# Nanobody swaps against a bacterial AMP-binding enzyme

The target is an AMP-binding enzyme from Bradyrhizobium septentrionale.

Target sequence: MLLRHPAIAACAIYPLPSELGEDEVAAAVQLRPGHALEAIDVVKHCEGQIAHFAIPRFVRIVTEMPLTENGKIRKVVLRDAGMTADIWDREAAGYKPRR

Starting nanobody, numbered sequentially along the chain: QVQLVESGGGSVQAGGSLRLSCAASGSISSFFAMGWFRQAPGKEREGVAALTTGGRFTYYADSVKGRFTVSLDNAKNTVYLQMNSLKPEDTALYYCAATKRRYGILYLPKAYDYWGQGTQVTVSA

Folding the sequences together gives this model.
Amino acid sequence: MLLRHPAIAACAIYPLPSELGEDEVAAAVQLRPGHALEAIDVVKHCEGQIAHFAIPRFVRIVTEMPLTENGKIRKVVLRDAGMTADIWDREAAGYKPRR
Amino acid sequence: QVQLVESGGGSVQAGGSLRLSCAASGSISSFFAMGWFRQAPGKEREGVAALTTGGRFTYYADSVKGRFTVSLDNAKNTVYLQMNSLKPEDTALYYCAATKRRYGILYLPKAYDYWGQGTQVTVSA
């Protein structure tokens, strides 16, 4: 919802504990059919659009969003899944977002 | 200026294998995606296989799934197409393509800005 991108169908921002136990900003991103977008480019798209502290550290590109009966994103499902293997960590990749 | 040069085409009997190579004049890490397209006489150019250079996305046309494999060698600035179990309907001019745009639909020719001149693949019955 906060991310307006031609390739993004849906986005959810949620807290995810880092290796140090501190909550960090995570984004789950569902792409439009047929589209490709790398996790680093999600972060680059956020640069200049949202406050630097809100730019996700963790990016997960998902096939389907967990939804409520009313079609709302169930962020608790994303949070409870934790640090899944498909999560990209921009700090582990050495990428610093621009201010 | 970016240049893409295909090689590895040729004639083969049905059931055979070929491996196409596409060498880029610059670093392939500068591209978002690279892929293979083909065009048979009288038909439109169609996406065959493609991948993002970051490795997260791979596309295969339904007609080639399980038979073709696209891959990268970053050290050699080369993208490959391994074609197994070839069929006469795979006969076409095969093109390598690349784009520096940071998103897109991998099977659409219009998503790609750089194109090779093509290499012919002919599969006899």

No experiment stands behind the structures or binding outcomes here; all are computed predictions.

## 1. Candidate I105A

Q: Does the I105A variant lose affinity for the target?

A: No, it gains predicted affinity and becomes the incumbent, the design on which further swaps are made. In the binder's CDR3, I105 rests against target G34 and H35, whereas alanine keeps only H35. Binder L106 gains a backbone-to-backbone hydrogen bond with target G34, and binder Y107 settles against that same glycine. The smaller side chain may let the loop sit closer. Elsewhere, binder F32 loses target L37, and binder T52 loses its hydrogen bond and packing with target E38.

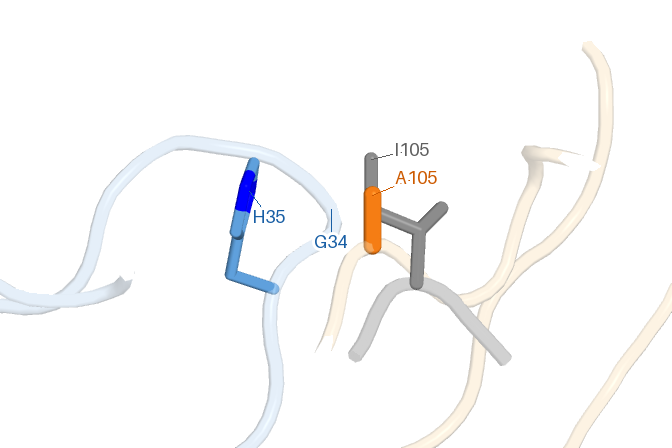
I105A beside target G34 and H35, with the old side chain gray, the new one orange and the target's residues blue. Each close-up shows one of several predicted models, with close polar atoms joined by dashes; a bond that most other predictions lack is treated as absent in the text.

## 2. Candidate F57L+L106I

Q: Does F57L+L106I sacrifice binding strength?

A: Yes, a great deal of predicted strength is sacrificed, and the I105A incumbent stays. F57 in CDR2 covers target L31, A36, L37 and I61, while binder L106 lies against target A36. The candidate cannot be placed reliably. Both swaps remain hydrophobic, which suggests that shape matters at one or both positions.

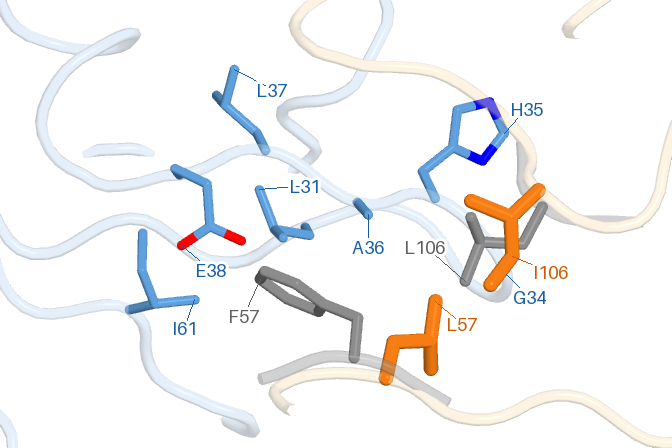
F57L+L106I with target L31, G34 through E38, and I61.

## 3. Candidate L106Q

Q: What is the binding consequence of L106Q, in brief?

A: Greatly reduced binding is predicted. Binder L106 contacts target A36 and shares a backbone hydrogen bond with target G34, but with glutamine no dependable binding mode emerges. Glutamine offers the same backbone groups, so the likelier problem is a polar amide replacing a nonpolar contact.

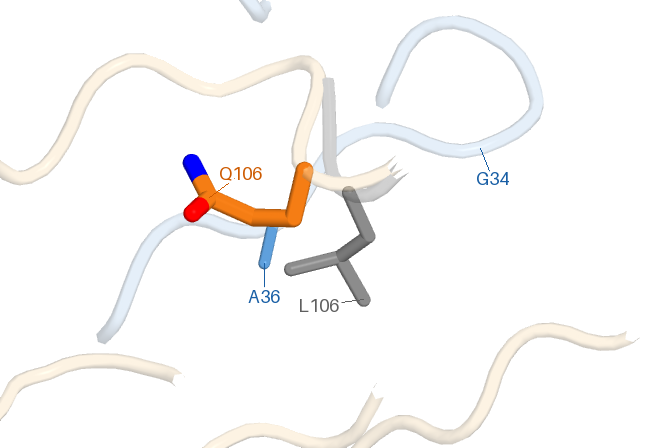
L106Q laid onto the incumbent's pose, near target G34 and A36.

## 4. Candidate F32W

Q: What would you expect if F32W were applied to the binder?

A: Expect weaker binding, likely. F32 in CDR1 leans on target A36, and tryptophan does the same. The larger ring picks up no new partner, and the contacts do not explain the decline.

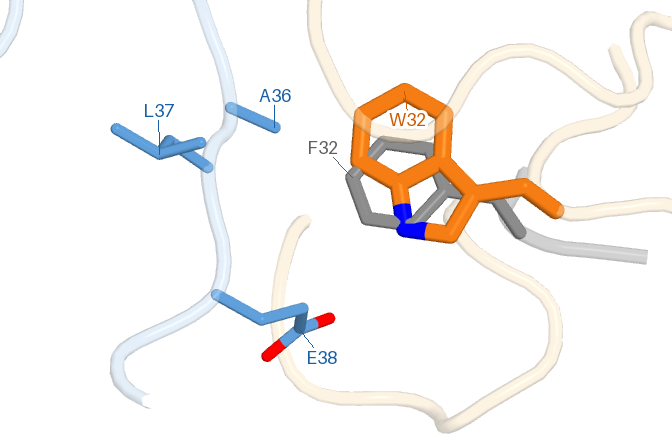
F32W beside target A36, L37 and E38.

## 5. Candidate Y103W+G104Q

Q: Is Y103W+G104Q a gain, a loss or neutral for binding?

A: A large predicted loss. In the incumbent's CDR3, Y103 lies against target H5, P6, A7 and L37, while binder G104 pairs its backbone with that of target A36. With both enlarged, the binder's placement becomes uncertain. The loop may no longer fit, though neither swap can be blamed alone.

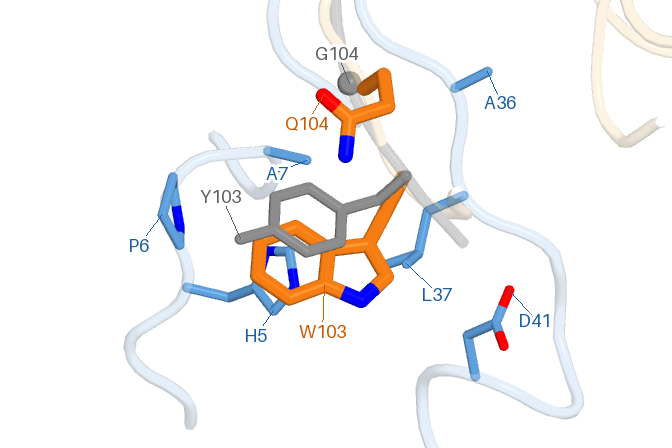
Y103W+G104Q with target H5, P6, A7, A36, L37 and D41.

## 6. Candidate R56W+F57I

Q: Does the R56W+F57I variant lose affinity for the target?

A: Yes, predicted affinity falls steeply. In CDR2, R56 lies against target E38 and I61, next to binder F57 on its hydrophobic patch. The swaps remove a positive charge near a glutamate and replace a flat ring with a branched chain. Either could explain why no convincing complex forms in the model.

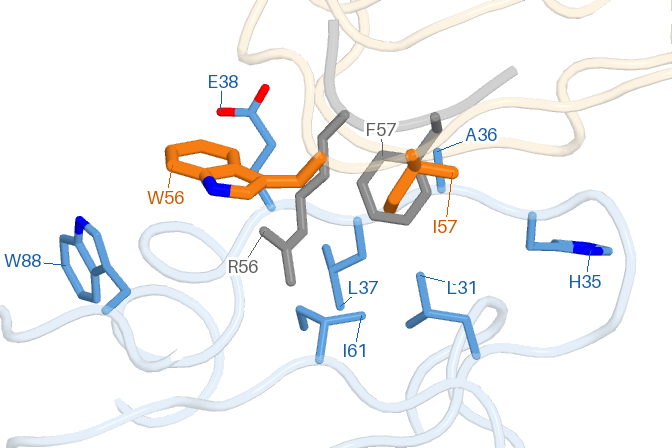
R56W+F57I among target residues including L31, L37, E38 and I61.

## 7. Candidate F57T+Y107F

Q: Does F57T+Y107F sacrifice binding strength?

A: Yes, modelled strength drops sharply, and the binding geometry is unresolved. Threonine is probably too small and polar to replace binder F57 across target L31, A36, L37 and I61. Binder Y107, which rests on target G34, loses its hydroxyl at the same time, so the two effects cannot be separated.

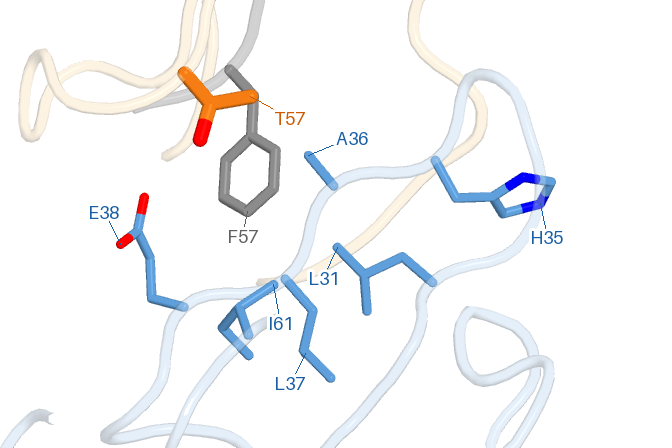
F57T with target L31, H35 through E38, and I61.

## 8. Candidate F32S+T52K

Q: How would you summarise the binding consequence of F32S+T52K?

A: Much reduced binding, by prediction, with no trustworthy placement. Serine removes the binder ring that meets target A36. T52 in CDR2 only grazes target A36 and E38, and although lysine could in principle pair with that glutamate, no benefit shows in this combination.

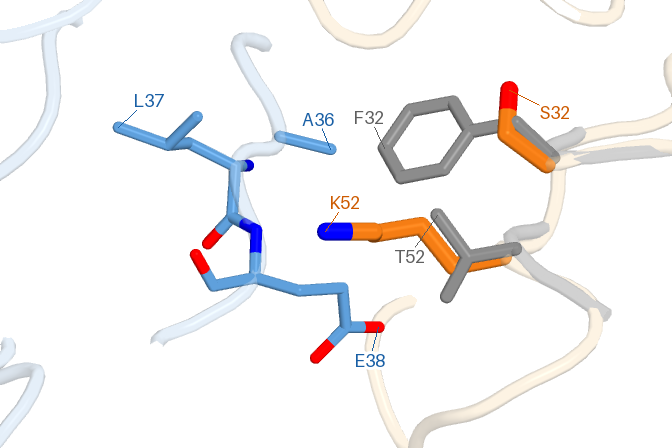
F32S+T52K laid onto the incumbent's pose, near target A36, L37 and E38.

## 9. Candidate G104A+Y107L

Q: What would you expect from G104A+Y107L against the target?

A: Expect far weaker binding, probably. Binder G104 makes a backbone hydrogen bond with target A36, and binder Y107 covers target G34. The candidate has no reliable arrangement from which to read new contacts. Alanine could still make the backbone bond, so losing the flat ring at 107 is a plausible cause, though it is not isolated.

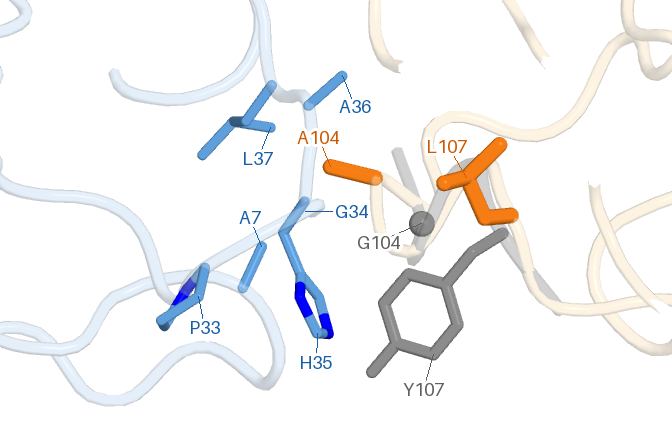
G104A+Y107L laid onto the incumbent's pose, with target A7 and P33 through L37.

## 10. Candidate F57P+A105V

Q: Would you label F57P+A105V a gain, a loss or neutral?

A: A heavy predicted loss, with no well-defined complex. Proline removes binder F57's ring from the target's hydrophobic patch and constrains the CDR2 backbone. Valine adds branching where binder A105 meets target H35. Either may contribute, although every candidate that replaces F57 so far fares badly.

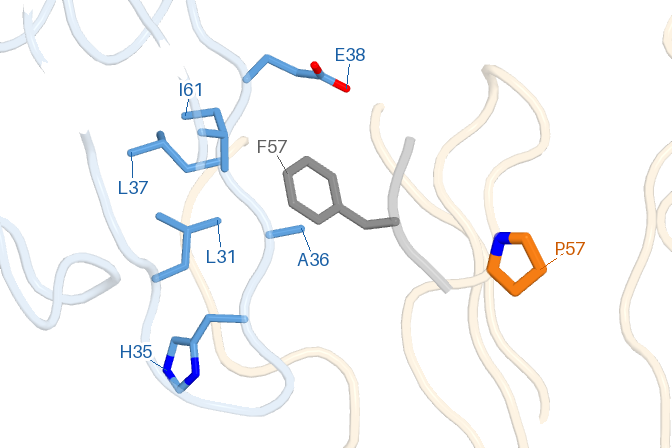
F57P laid onto the incumbent's pose, with target L31, H35 through E38, and I61.

## 11. Candidate T52V

Q: Does the T52V variant lose affinity for the target?

A: Yes, much of the computed affinity is lost, along with any clear binding mode. Binder T52 only brushes target A36 and E38, so its contacts do not account for so large an effect. Valine is similar in size but has a methyl in place of the hydroxyl, suggesting that polarity matters here, perhaps for the shape of CDR2.

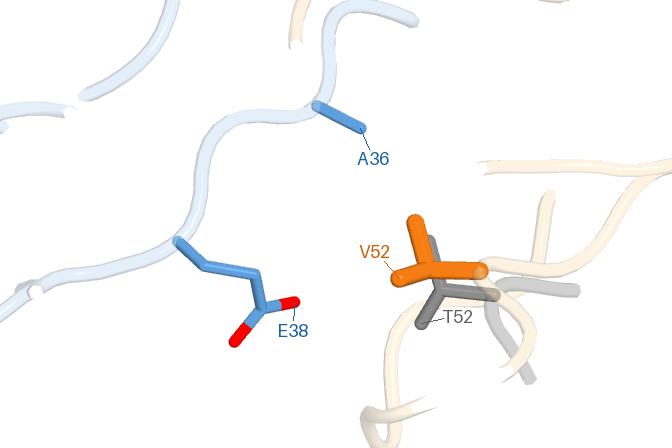
T52V beside target A36 and E38.

## 12. Candidate F32Y+K100R

Q: Does F32Y+K100R sacrifice binding strength?

A: No, predicted strength improves, and both swaps join I105A in the new incumbent. Binder Y32 keeps the contact with target A36 and also reaches target E38, packing against it and forming a hydrogen bond. A tyrosine hydroxyl is a good donor for a carboxylate. Neither lysine nor arginine at CDR3 position 100 contacts the target consistently. The contacts thus point toward F32Y, but no candidate separates the pair.

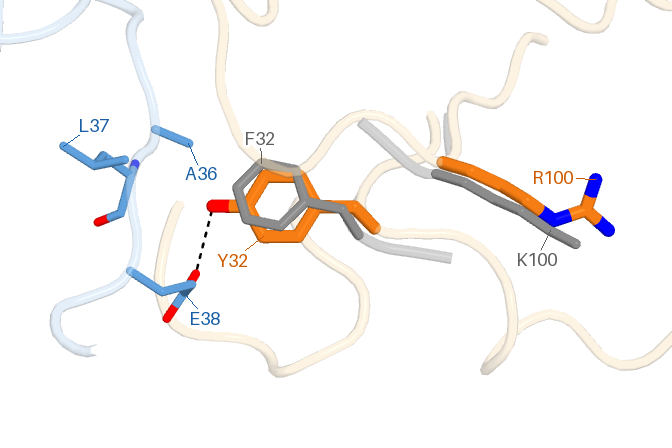
F32Y+K100R with target A36, L37 and E38.

## 13. Candidate L106Q

Q: What is the binding consequence of L106Q on this incumbent?

A: Greatly reduced binding is again predicted. Binder L106 still lies on target A36 and bonds to the backbone of target G34, and glutamine again leaves the binder without a settled position. The same result in two backgrounds supports a preference for a nonpolar side chain here.

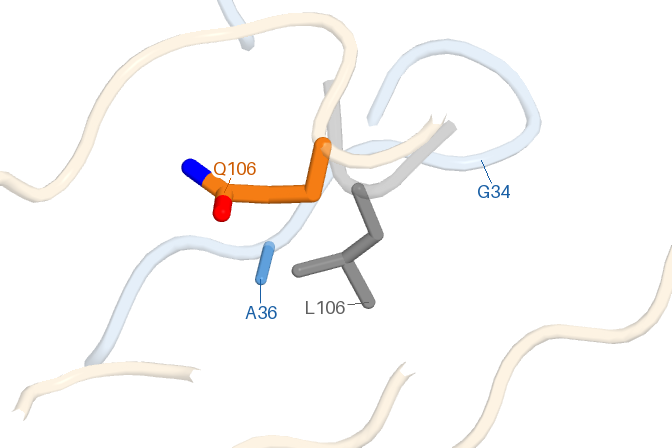
L106Q overlaid on the incumbent's pose, beside target G34 and A36.

## 14. Candidate A105I

Q: What would you expect if A105I were applied to the incumbent?

A: Expect much weaker binding, likely. Restoring the starting isoleucine where binder A105 meets target H35 leaves no credible docking arrangement. The direction agrees with candidate 1. However, the starting design does accommodate isoleucine, so its cost seems to depend on the rest of the binder.

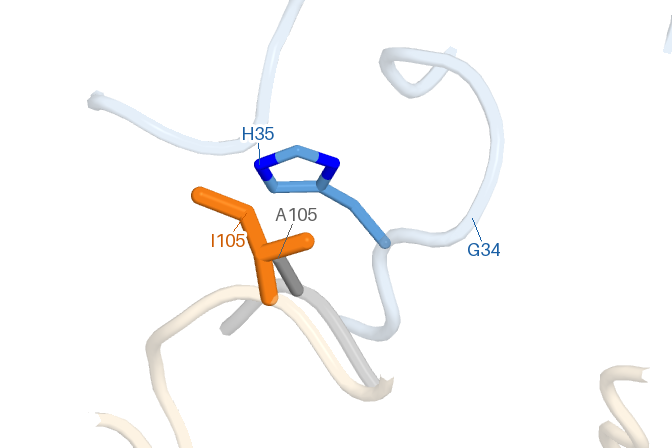
A105I laid onto the incumbent's pose, near target G34 and H35.

## 15. Candidate Y103Q+Y107F

Q: Is Y103Q+Y107F a gain, a loss or neutral?

A: A large predicted loss. In the incumbent, Y103 contacts target H5, P6 and L37, and binder Y107 contacts target G34. The candidate sits differently, with its Q103 skimming target A92 and A93 and its F107 against target M83 and A85. This suggests that one or both tyrosines help hold CDR3 at its original site.

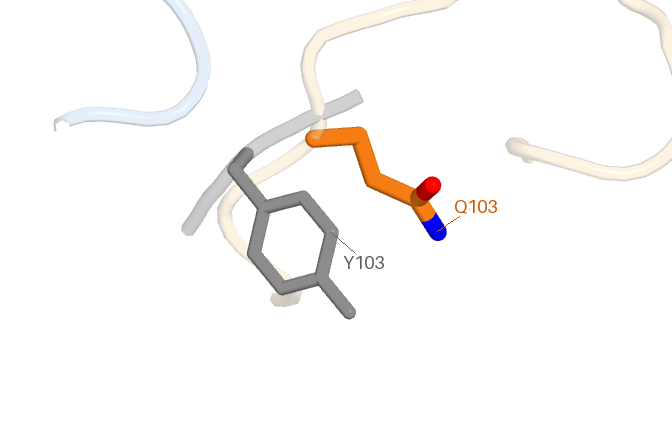
Y103Q with the old binder laid onto the new pose, and no target residue near enough to be drawn.

## 16. Candidate Y103L+Y107H

Q: Does the Y103L+Y107H variant lose affinity for the target?

A: Yes, predicted affinity is lost, and the incumbent holds. Binder L103 only grazes target H5, giving up tyrosine's reach to target P6 and L37. Binder H107 stays on target G34 and adds a hydrogen bond to its backbone, and binder Y59 also comes against that glycine. These additions apparently fail to offset the lost packing at 103.

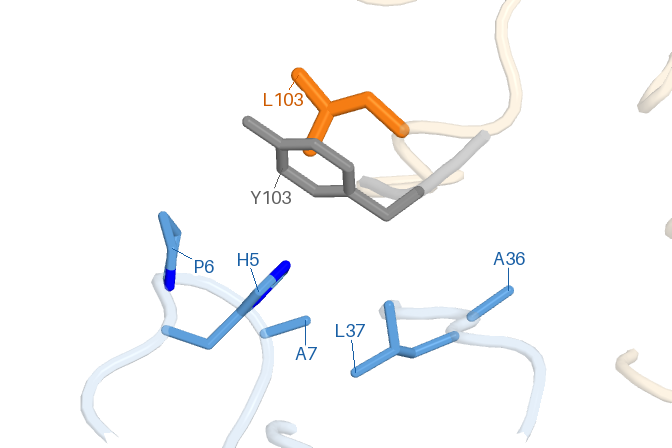
Y103L with target H5, P6, A7, A36 and L37.

## 17. Candidate G104V+A105I

Q: Does G104V+A105I sacrifice binding strength?

A: No, modelled strength improves, and this candidate becomes the incumbent. Binder V104 keeps the backbone hydrogen bond with target A36, and binder I105 keeps the contact with target H35. The new contacts belong to binder Y103, which now packs against target A7 and H35 and hydrogen-bonds to the latter. Since A105I alone fares badly in candidate 14, G104V makes the difference in this pairing, perhaps by reshaping the loop. Its effect without I105 is untested.

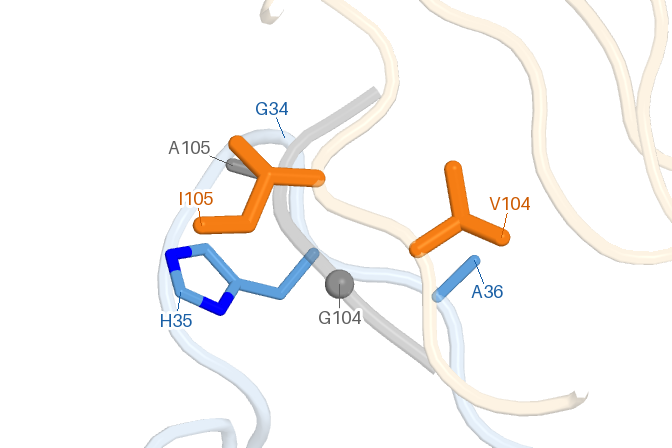
G104V+A105I beside target G34, H35 and A36.

## The final design and what the target favors

Candidate 17 is the best design overall and is predicted to bind far better than the start, with a confidently modelled interface. It carries F32Y+K100R+G104V, position 105 having returned to isoleucine.

Final sequence: QVQLVESGGGSVQAGGSLRLSCAASGSISSFYAMGWFRQAPGKEREGVAALTTGGRFTYYADSVKGRFTVSLDNAKNTVYLQMNSLKPEDTALYYCAATRRRYVILYLPKAYDYWGQGTQVTVSA

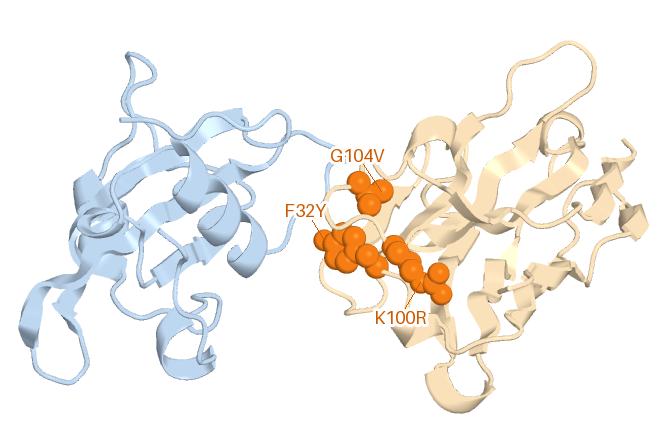
The whole final complex, with the target pale blue, the binder pale orange and the side chains that differ from the start as orange spheres.

The predictions favor a binder that grips the target loop from G34 to E38. Binder positions 104 and 106 supply backbone hydrogen bonds to target A36 and G34, respectively, with leucine preferred at 106. Positions 104 and 105 are best chosen together: alanine is favored after glycine, but valine followed by isoleucine does better still.

Around this core, the predictions favor aromatic binder side chains: F57 on target L31, A36, L37 and I61, Y103 across target H5, P6, A7, H35 and L37, and Y107 on target G34. The target's acidic residues suit donors and positive charges. Target E38 takes a hydrogen bond from binder Y32 and a salt bridge from binder R56, while target D41, in a helix, forms a salt bridge with binder R102.

The clearest things to avoid in the binder, by prediction, are glutamine at 106, valine at 52, isoleucine at 105 after glycine and, less severely, tryptophan at 32. Replacing F57, Y103 or Y107 is also disfavored, although that evidence comes only from paired swaps.